The target is a nuclear transport factor 2 family protein from Sphingobacterium: MTTLVKTFALAGLLLTSSVSLFASEGKAPKSSEKELNKSNVENVVDAYINGTVKGETTYLNQLFDNSFTQRTQSNPTQEPIGKSAYIKHLKNLDGITYQCEVDYQMLEKSDNYSLAKVTLDFENFTRTDYVTMIQGKNGWSVKEVNSVFKNK

The starting antibody Fv, with its heavy chain (HC) and light chain (LC) each numbered sequentially, is: VH: QVQLQQSGPRLVRPSQTLSLTCAISGDSVDNPYAVHSWIRQSPSRGLEWLGRTVYNRSPGNKYAVSVESRITVNPDTSRNQFTLQLNSVTPEDTALYYCARFEENPSTETTDFYWGQGTLVTVSS VL: QSALTQPASVSGSPGQSITISCTGTSSVMRNYEFLHWYQQHPDKAPKVLLYEVSKRPSGVSSRFSGSKSGNTASLTISGLQAEDQADYHCQSRDSSNNWVFGGGTKLTVL

Computed backbone of the complex, before any changes:
Amino acid sequence: MTTLVKTFALAGLLLTSSVSLFASEGKAPKSSEKELNKSNVENVVDAYINGTVKGETTYLNQLFDNSFTQRTQSNPTQEPIGKSAYIKHLKNLDGITYQCEVDYQMLEKSDNYSLAKVTLDFENFTRTDYVTMIQGKNGWSVKEVNSVFKNK
Amino acid sequence: QVQLQQSGPRLVRPSQTLSLTCAISGDSVDNPYAVHSWIRQSPSRGLEWLGRTVYNRSPGNKYAVSVESRITVNPDTSRNQFTLQLNSVTPEDTALYYCARFEENPSTETTDFYWGQGTLVTVSS
Amino acid sequence: QSALTQPASVSGSPGQSITISCTGTSSVMRNYEFLHWYQQHPDKAPKVLLYEVSKRPSGVSSRFSGSKSGNTASLTISGLQAEDQADYHCQSRDSSNNWVFGGGTKLTVL
Repeated sequence: MTTLVKTFALAGLLLTSSVSLFASEGKAPKSSEKELNKSNVENVVDAYINGTVKGETTYLNQLFDNSFTQRTQSNPTQEPIGKSAYIKHLKNLDGITYQCEVDYQMLEKSDNYSLAKVTLDFENFTRTDYVTMIQGKNGWSVKEVNSVFKNK
Repeated sequence: QVQLQQSGPRLVRPSQTLSLTCAISGDSVDNPYAVHSWIRQSPSRGLEWLGRTVYNRSPGNKYAVSVESRITVNPDTSRNQFTLQLNSVTPEDTALYYCARFEENPSTETTDFYWGQGTLVTVSS
Repeated sequence: QSALTQPASVSGSPGQSITISCTGTSSVMRNYEFLHWYQQHPDKAPKVLLYEVSKRPSGVSSRFSGSKSGNTASLTISGLQAEDQADYHCQSRDSSNNWVFGGGTKLTVL
């Protein structure tokens, strides 16, 4: 009877040692997430382009500010899209390759605010993303994106 | 109040192309936060995802490996629908075919799920 | 063909609680944001019951709950009712973002 109680206590310790999953999968206090260098705003623009055009989803949670919104100006009645929904949208694009040429131009670059114009040039239309970035305690992040479409 | 209404043939001969249409009401097929899929169901395979389209002024498609050489899924913004074409069908393609729309609701951070009524397609000579 | 494994059948009596499991590889199961449960009555399309492991859409009874531990997701139906007799499917996505469904579980209410 005492052995059964100790077995249940060891099962409780096994629940505690299921915490050892972190020990066998890698360093317990560290996540497997790679860090984005957010001290350089151009790195943040590059990560945005890689994540939205080229399917690189590694940095999406670091890239976007928690209050991030996205809007398409051709549909002004649509509610802004929040960070969680936008990241799911980008993950849904994973495995899809956009056929477009991409460039960007910094329209504003100041100590705490930057604005990039990212142009995606498709065969029959152009998409322009106005990417608003802010500098916080953890570096630059994307705060807002306004997307504008123009037919050719 | 999004609704999906399917149409298409119930009988297709082997080696022909199966074509199905899913008409959308209550919102647009070009909603960039919506994923539009074709899924089929048979007793031997259960639910089987065939492919999907994601549309944001330009369609992006992904297909299941098992059918990717034979399948096309196309959105049609002018008719607010999306279609399935499955080429070179065999009796193993006999199934109940569903269209579905899964969309992210940005204001509530919820996911909405919509299914068509189903179309039973028999492939038989 | 199923990357997600469900029991083929489960049975219970009215008022009981039952659990239906869905087990996959770690890569499939870590996509919790795409891990969904559907209820399907005969001759009806599937209807979402739970999404993202445990979120309940408006209009779904609180008798339905979901959880995940390791590589197994669980759908629990408490206070089993005759209307719960149906097929139950789990869904997720694989590491290549393909949609995958479990083989389905037929629930019989005795």

All structures and binding effects described here, however plausible, are computed predictions rather than measurements.

What happens when the starting design receives HC R57Y and HC S58P, both in CDR-H2? The modelled interaction stays about the same, so the start remains the working design. HC Y57 keeps the arginine's contact with target F149 but loses target F125 and a hydrogen bond to target N151. HC P58 retains target F125, adds packing against target Y98 and F122, and forms a backbone hydrogen bond to that tyrosine. The gains and losses may cancel.

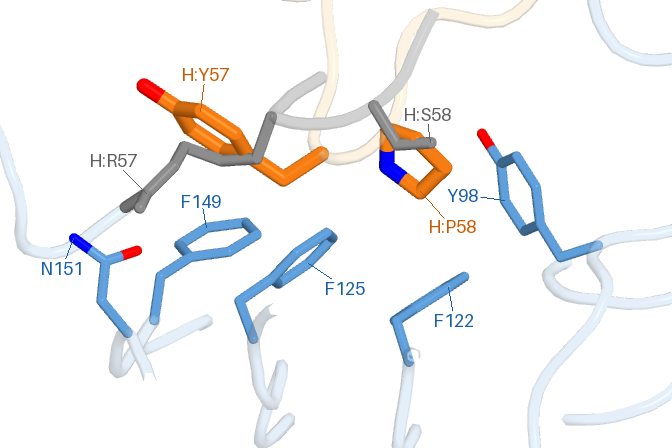
HC R57Y and HC S58P are shown with old side chains in gray, new ones in orange, and target Y98, F122, F125, F149 and N151 in blue. These views use one predicted model apiece and draw its polar contacts as dashes; some don't hold up in repeat predictions, and the text doesn't count them.

How does the design respond to HC P32E in CDR-H1 with LC N97G in CDR-L3? The predicted interaction gets stronger, and both mutations are kept. HC E32 preserves the backbone hydrogen bond to target H89 and now also rests against that residue. LC G97 gives up a hydrogen bond to the backbone of target K91 and only grazes target D94. The pose shifts, and HC T111 gains a hydrogen bond to target K88. Neither mutation can be credited alone.

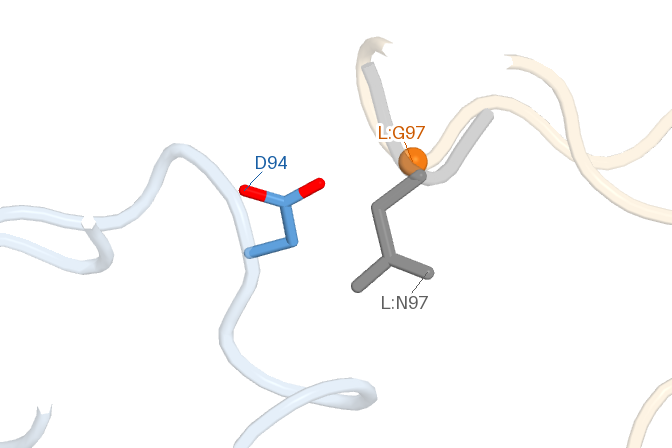
LC N97G appears beside target D94, with the old binder laid onto the new pose.

What follows from HC N61L in CDR-H2 and LC S54T in CDR-L2? This step strengthens the modelled interaction, and both join the working design. Their own contacts explain little: HC 61 goes from brushing target I96 to brushing target G95 and I96, while LC 54 has no steady contact either way. The benefit may come from a shifted pose, in which HC V54 gains packing with target I96 and a backbone hydrogen bond to target Y98, and HC K62 meets target G95. HC E104, however, loses its salt bridge to target K88.

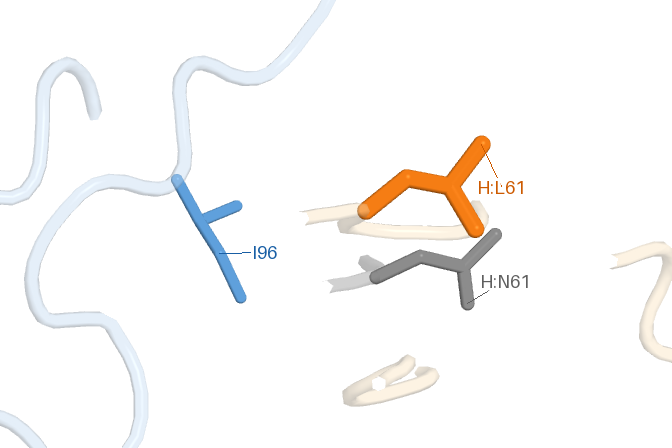
HC N61L is shown with target I96.

What is the effect of HC V54I and HC R57K in CDR-H2? The modelled interaction becomes much weaker, and neither is kept. In the working design, HC V54 nestles against target N92, L93 and I96, and HC R57 lies against target F125 and F149. The variant cannot be placed reliably, so its contacts are unknown. Both swaps look conservative, but isoleucine may crowd a snug site, or lysine may poorly replace arginine's flat guanidinium group beside aromatic rings.

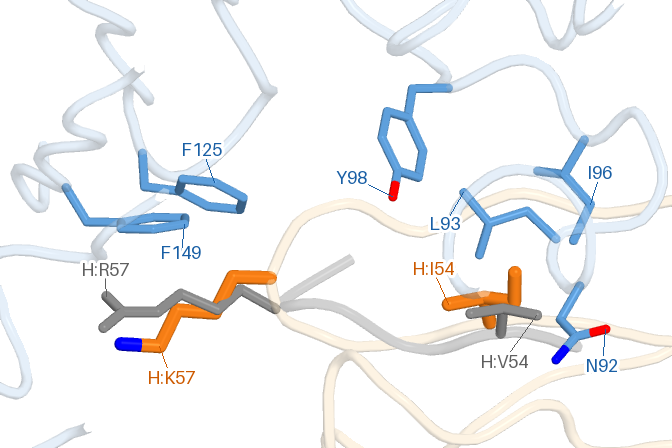
HC V54I and HC R57K are shown with target N92, L93, I96, Y98, F125 and F149.

How does HC E32S fare by itself? It weakens the predicted interaction, so glutamate stays. Serine holds the backbone hydrogen bond to target H89 but no longer packs against it, and as the pose moves, HC V54 loses its hydrogen bond to target Y98. The longer side chain plausibly helps seat CDR-H1 against the target helix.

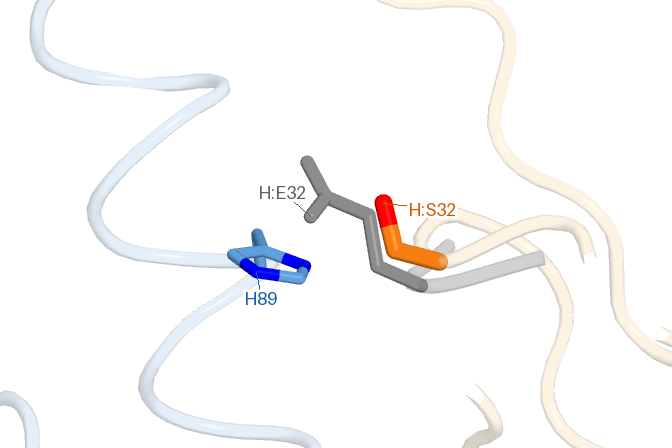
HC E32S is drawn beside target H89.

What if HC V54L is paired with LC Y32L in CDR-L1? A far weaker modelled interaction results, and the working design is unchanged. No trustworthy pose emerges to compare with valine's packing against target N92, L93 and I96. LC Y32 has no steady target contact beforehand, though it could support its loop. Together with the isoleucine variant, this suggests limited room at HC 54, but neither step isolates that position.

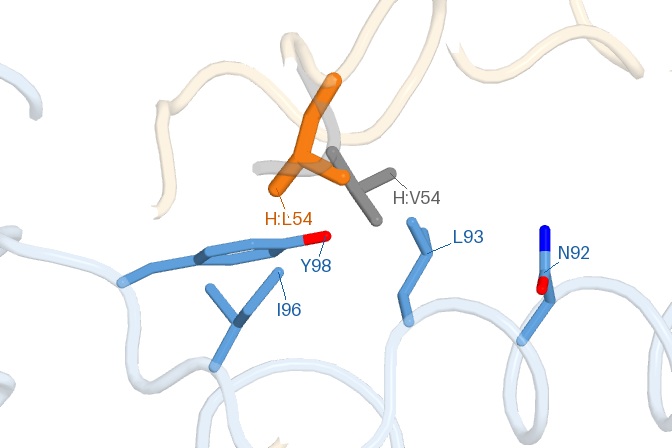
HC V54L appears with target N92, L93, I96 and Y98.

What does HC E104F in CDR-H3 do? The modelled interaction grows stronger, and the mutation is carried forward. The glutamate, already without its salt bridge, packs only against target K88, whereas phenylalanine covers target A85, K88 and H89. A broad ring probably suits the nonpolar parts of this helix face.

The pose also adjusts: HC R52 meets target I96, HC E109 meets target S84, and the backbones of HC L61 and target T97 form a hydrogen bond. In exchange, HC E32 and HC V54 lose their backbone hydrogen bonds, and HC V35 loses its packing with target N92.

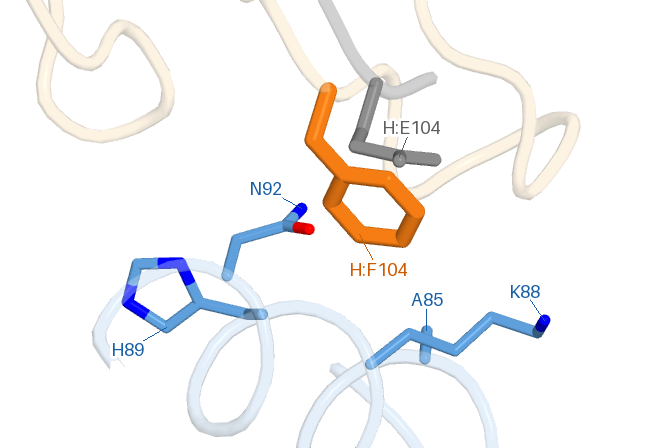
HC E104F is shown with target A85, K88, H89 and N92.

Where does HC G60Y in CDR-H2 lead? The predicted interaction gets weaker, and glycine is retained. Glycine only skims target residues I96 through Q99, while tyrosine presses against target I96, Y98 and F122. In the altered pose, HC V35 regains target N92, but HC R52 loses target I96, HC S58 loses target F122, and the backbone bond between HC L61 and target T97 disappears. The ring seems to make its contacts at its neighbours' expense.

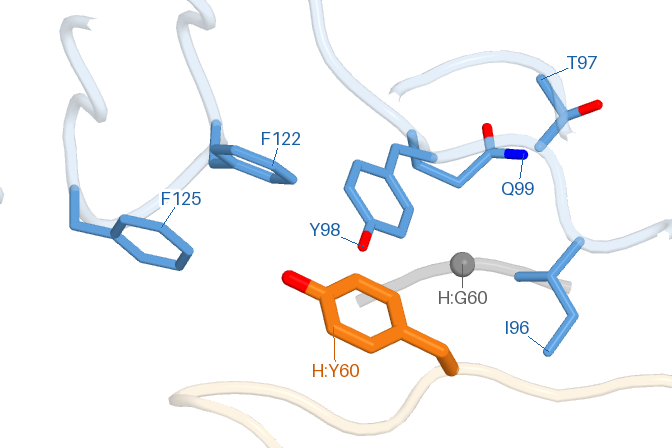
HC G60Y appears with target I96, T97, Y98, Q99, F122 and F125.

How do HC E32Y and LC R93G, in CDR-H1 and CDR-L3, act together? They weaken the modelled interaction greatly and are dropped. HC Y32 packs against and hydrogen bonds to target H89, which the glutamate by now hardly reaches. LC G93, however, loses all of the arginine's contacts: a hydrogen bond to the backbone of target K91 and packing with target N92 and D94. That loss is the likelier cause, although the tyrosine may contribute.

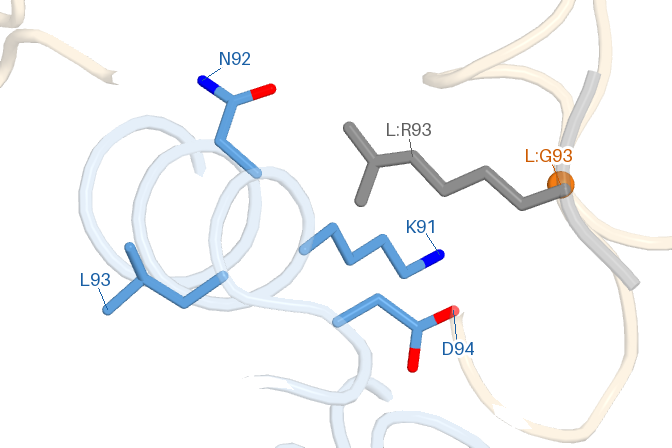
LC R93G is drawn with target K91, N92, L93 and D94.

What comes of HC R57I and HC P59I in CDR-H2? The modelled interaction is weaker, so the working design stands. HC I57 touches target F149, as arginine does. HC I59 keeps the backbone hydrogen bond with target Q99 but loses proline's packing against target F122 and F125. Proline's compact ring may both fit this aromatic patch and shape the loop, and a new hydrogen bond from LC R93 to the backbone of target N92 apparently does not compensate.

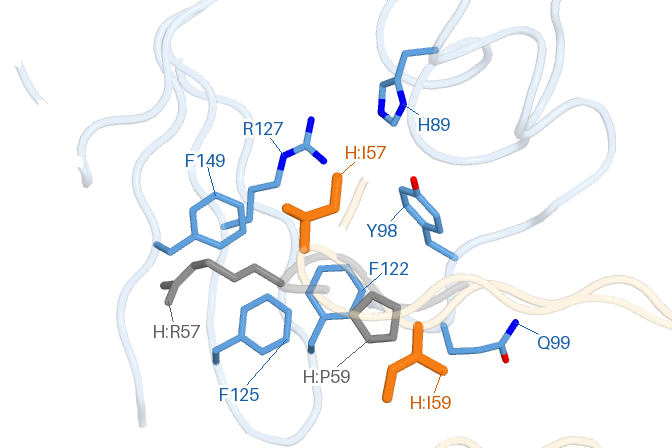
HC R57I and HC P59I are shown with target residues including Q99, F122, F125 and F149.

What if HC R57I comes with HC E32Q instead? The predicted interaction is much weaker, and both are set aside. HC Q32 makes only glancing contact with target H89, like glutamate, and also grazes target T72. HC 57 moves from target F149 to target Y98 and F122 as the pose shifts. HC S58 loses target F122, HC K62 loses target I96, and HC L61 loses its backbone bond with target T97. Displacement of CDR-H2 may explain the drop, but either mutation could drive it.

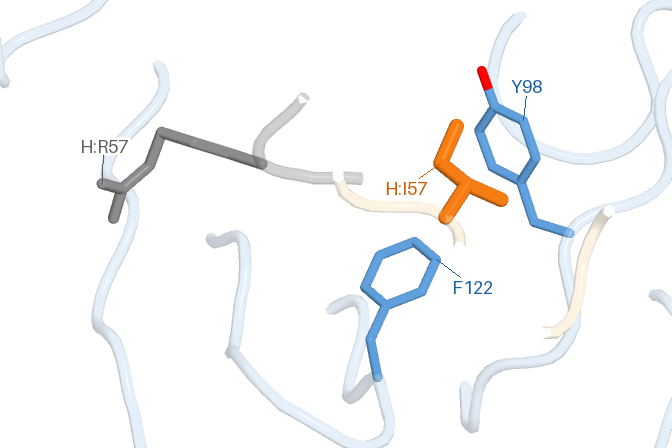
HC R57I appears with target Y98 and F122, with the old binder laid onto the new pose.

How does a step combining HC L61S in CDR-H2 and HC E109Q in CDR-H3 turn out? It yields a weaker modelled interaction and is not kept. HC S61 merely brushes target G95 and I96, losing leucine's packing with target Q99 and its backbone bond with target T97. HC Q109 keeps the hydrogen bond to target S84 and contact with target A85, but no longer packs against target S84 or K88. The pose shifts, and LC F34 loses target D94. Either site could account for the decline.

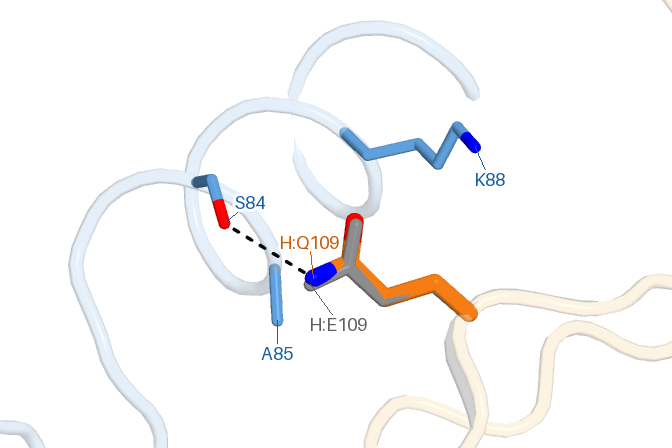
HC E109Q is shown with target S84, A85 and K88, with the old binder laid onto the new pose.

What changes with HC F104Y in CDR-H3 and LC S26Q in CDR-L1? The modelled interaction holds roughly level, and the working design stays as it is. HC Y104 preserves the packing against target A85, K88 and H89 and adds a hydrogen bond to the alanine's backbone. LC 26, previously without steady contact, hydrogen bonds to target S32, while LC F34 loses target D94 in the shifted pose. The new bonds may do little more than replace bonds to water.

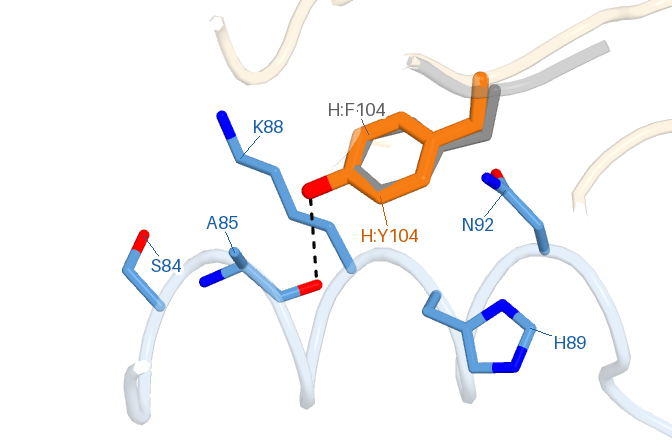
HC F104Y is drawn with target S84, A85, K88, H89 and N92.

What results from HC Y33S and HC V35Y in CDR-H1? The predicted interaction weakens sharply, and neither is adopted. HC S33 loses the tyrosine's packing against target I81 and H89, while HC Y35 leans on target N92, which valine only grazes. The shifted pose brings HC P106 against target I81 and LC E52 against target K88, but costs the HC L61 backbone bond and packing by HC S58 and HC E109. A ring at HC 35 seems unable to substitute for one at HC 33, and may itself disturb the fit.

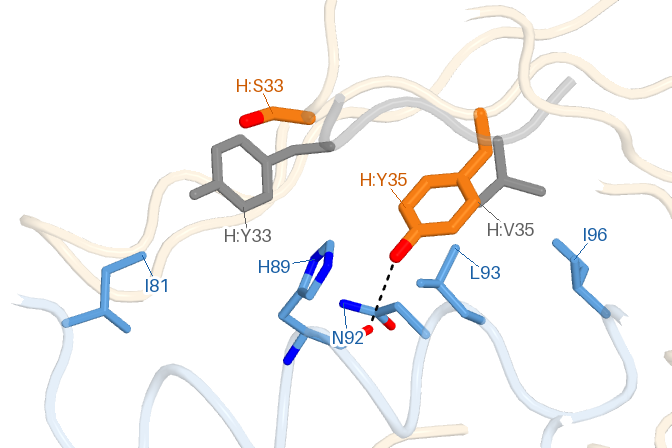
HC Y33S and HC V35Y appear with target I81, H89, N92, L93 and I96.

The best design of the series carries HC P32E, HC N61L, HC E104F, LC S54T and LC N97G. Its interface is confidently modelled, and its predicted interaction is far stronger than that of the start.

Its sequence is: VH: QVQLQQSGPRLVRPSQTLSLTCAISGDSVDNEYAVHSWIRQSPSRGLEWLGRTVYNRSPGLKYAVSVESRITVNPDTSRNQFTLQLNSVTPEDTALYYCARFEFNPSTETTDFYWGQGTLVTVSS VL: QSALTQPASVSGSPGQSITISCTGTSSVMRNYEFLHWYQQHPDKAPKVLLYEVTKRPSGVSSRFSGSKSGNTASLTISGLQAEDQADYHCQSRDSSGNWVFGGGTKLTVL

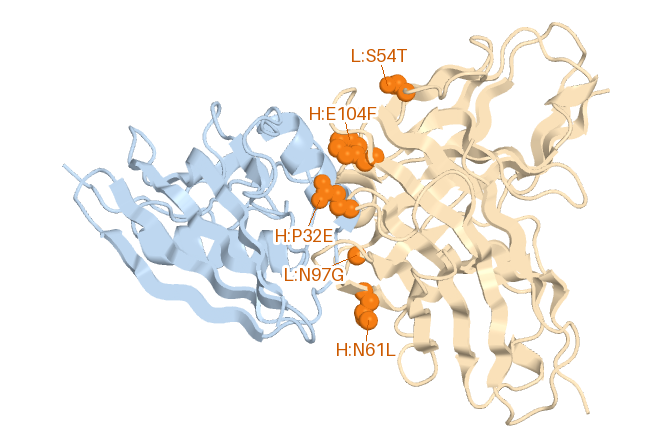
The whole final complex is shown with the target in pale blue, the binder in pale orange, and side chains that differ from the start as orange spheres.

Along the target helix, the predictions favor an aromatic ring at HC 104, either phenylalanine or tyrosine, over target A85, K88 and H89. They also favor glutamate over serine at HC 32. With less certainty, because the evidence comes from paired mutations, they support HC Y33 against target I81 and H89, HC E109 at target S84, and LC R93 along target K91, N92 and D94. The acidic LC E33 and LC E52 form salt bridges with target K91 and K88 respectively, though no step tests them.

At the target's neighbouring loop and aromatic patch, the predictions favor a closely fitting CDR-H2: compact HC V54, HC R57 against target F149, HC P59 against target F122 and F125, glycine at HC 60, and HC L61 pairing its backbone with target T97. They argue against a bulky ring at HC 60, probably against larger side chains at HC 54, and against trimming HC Y33 or LC R93. New local contacts tend not to help the modelled interaction when they cost the backbone pairing and packing around them.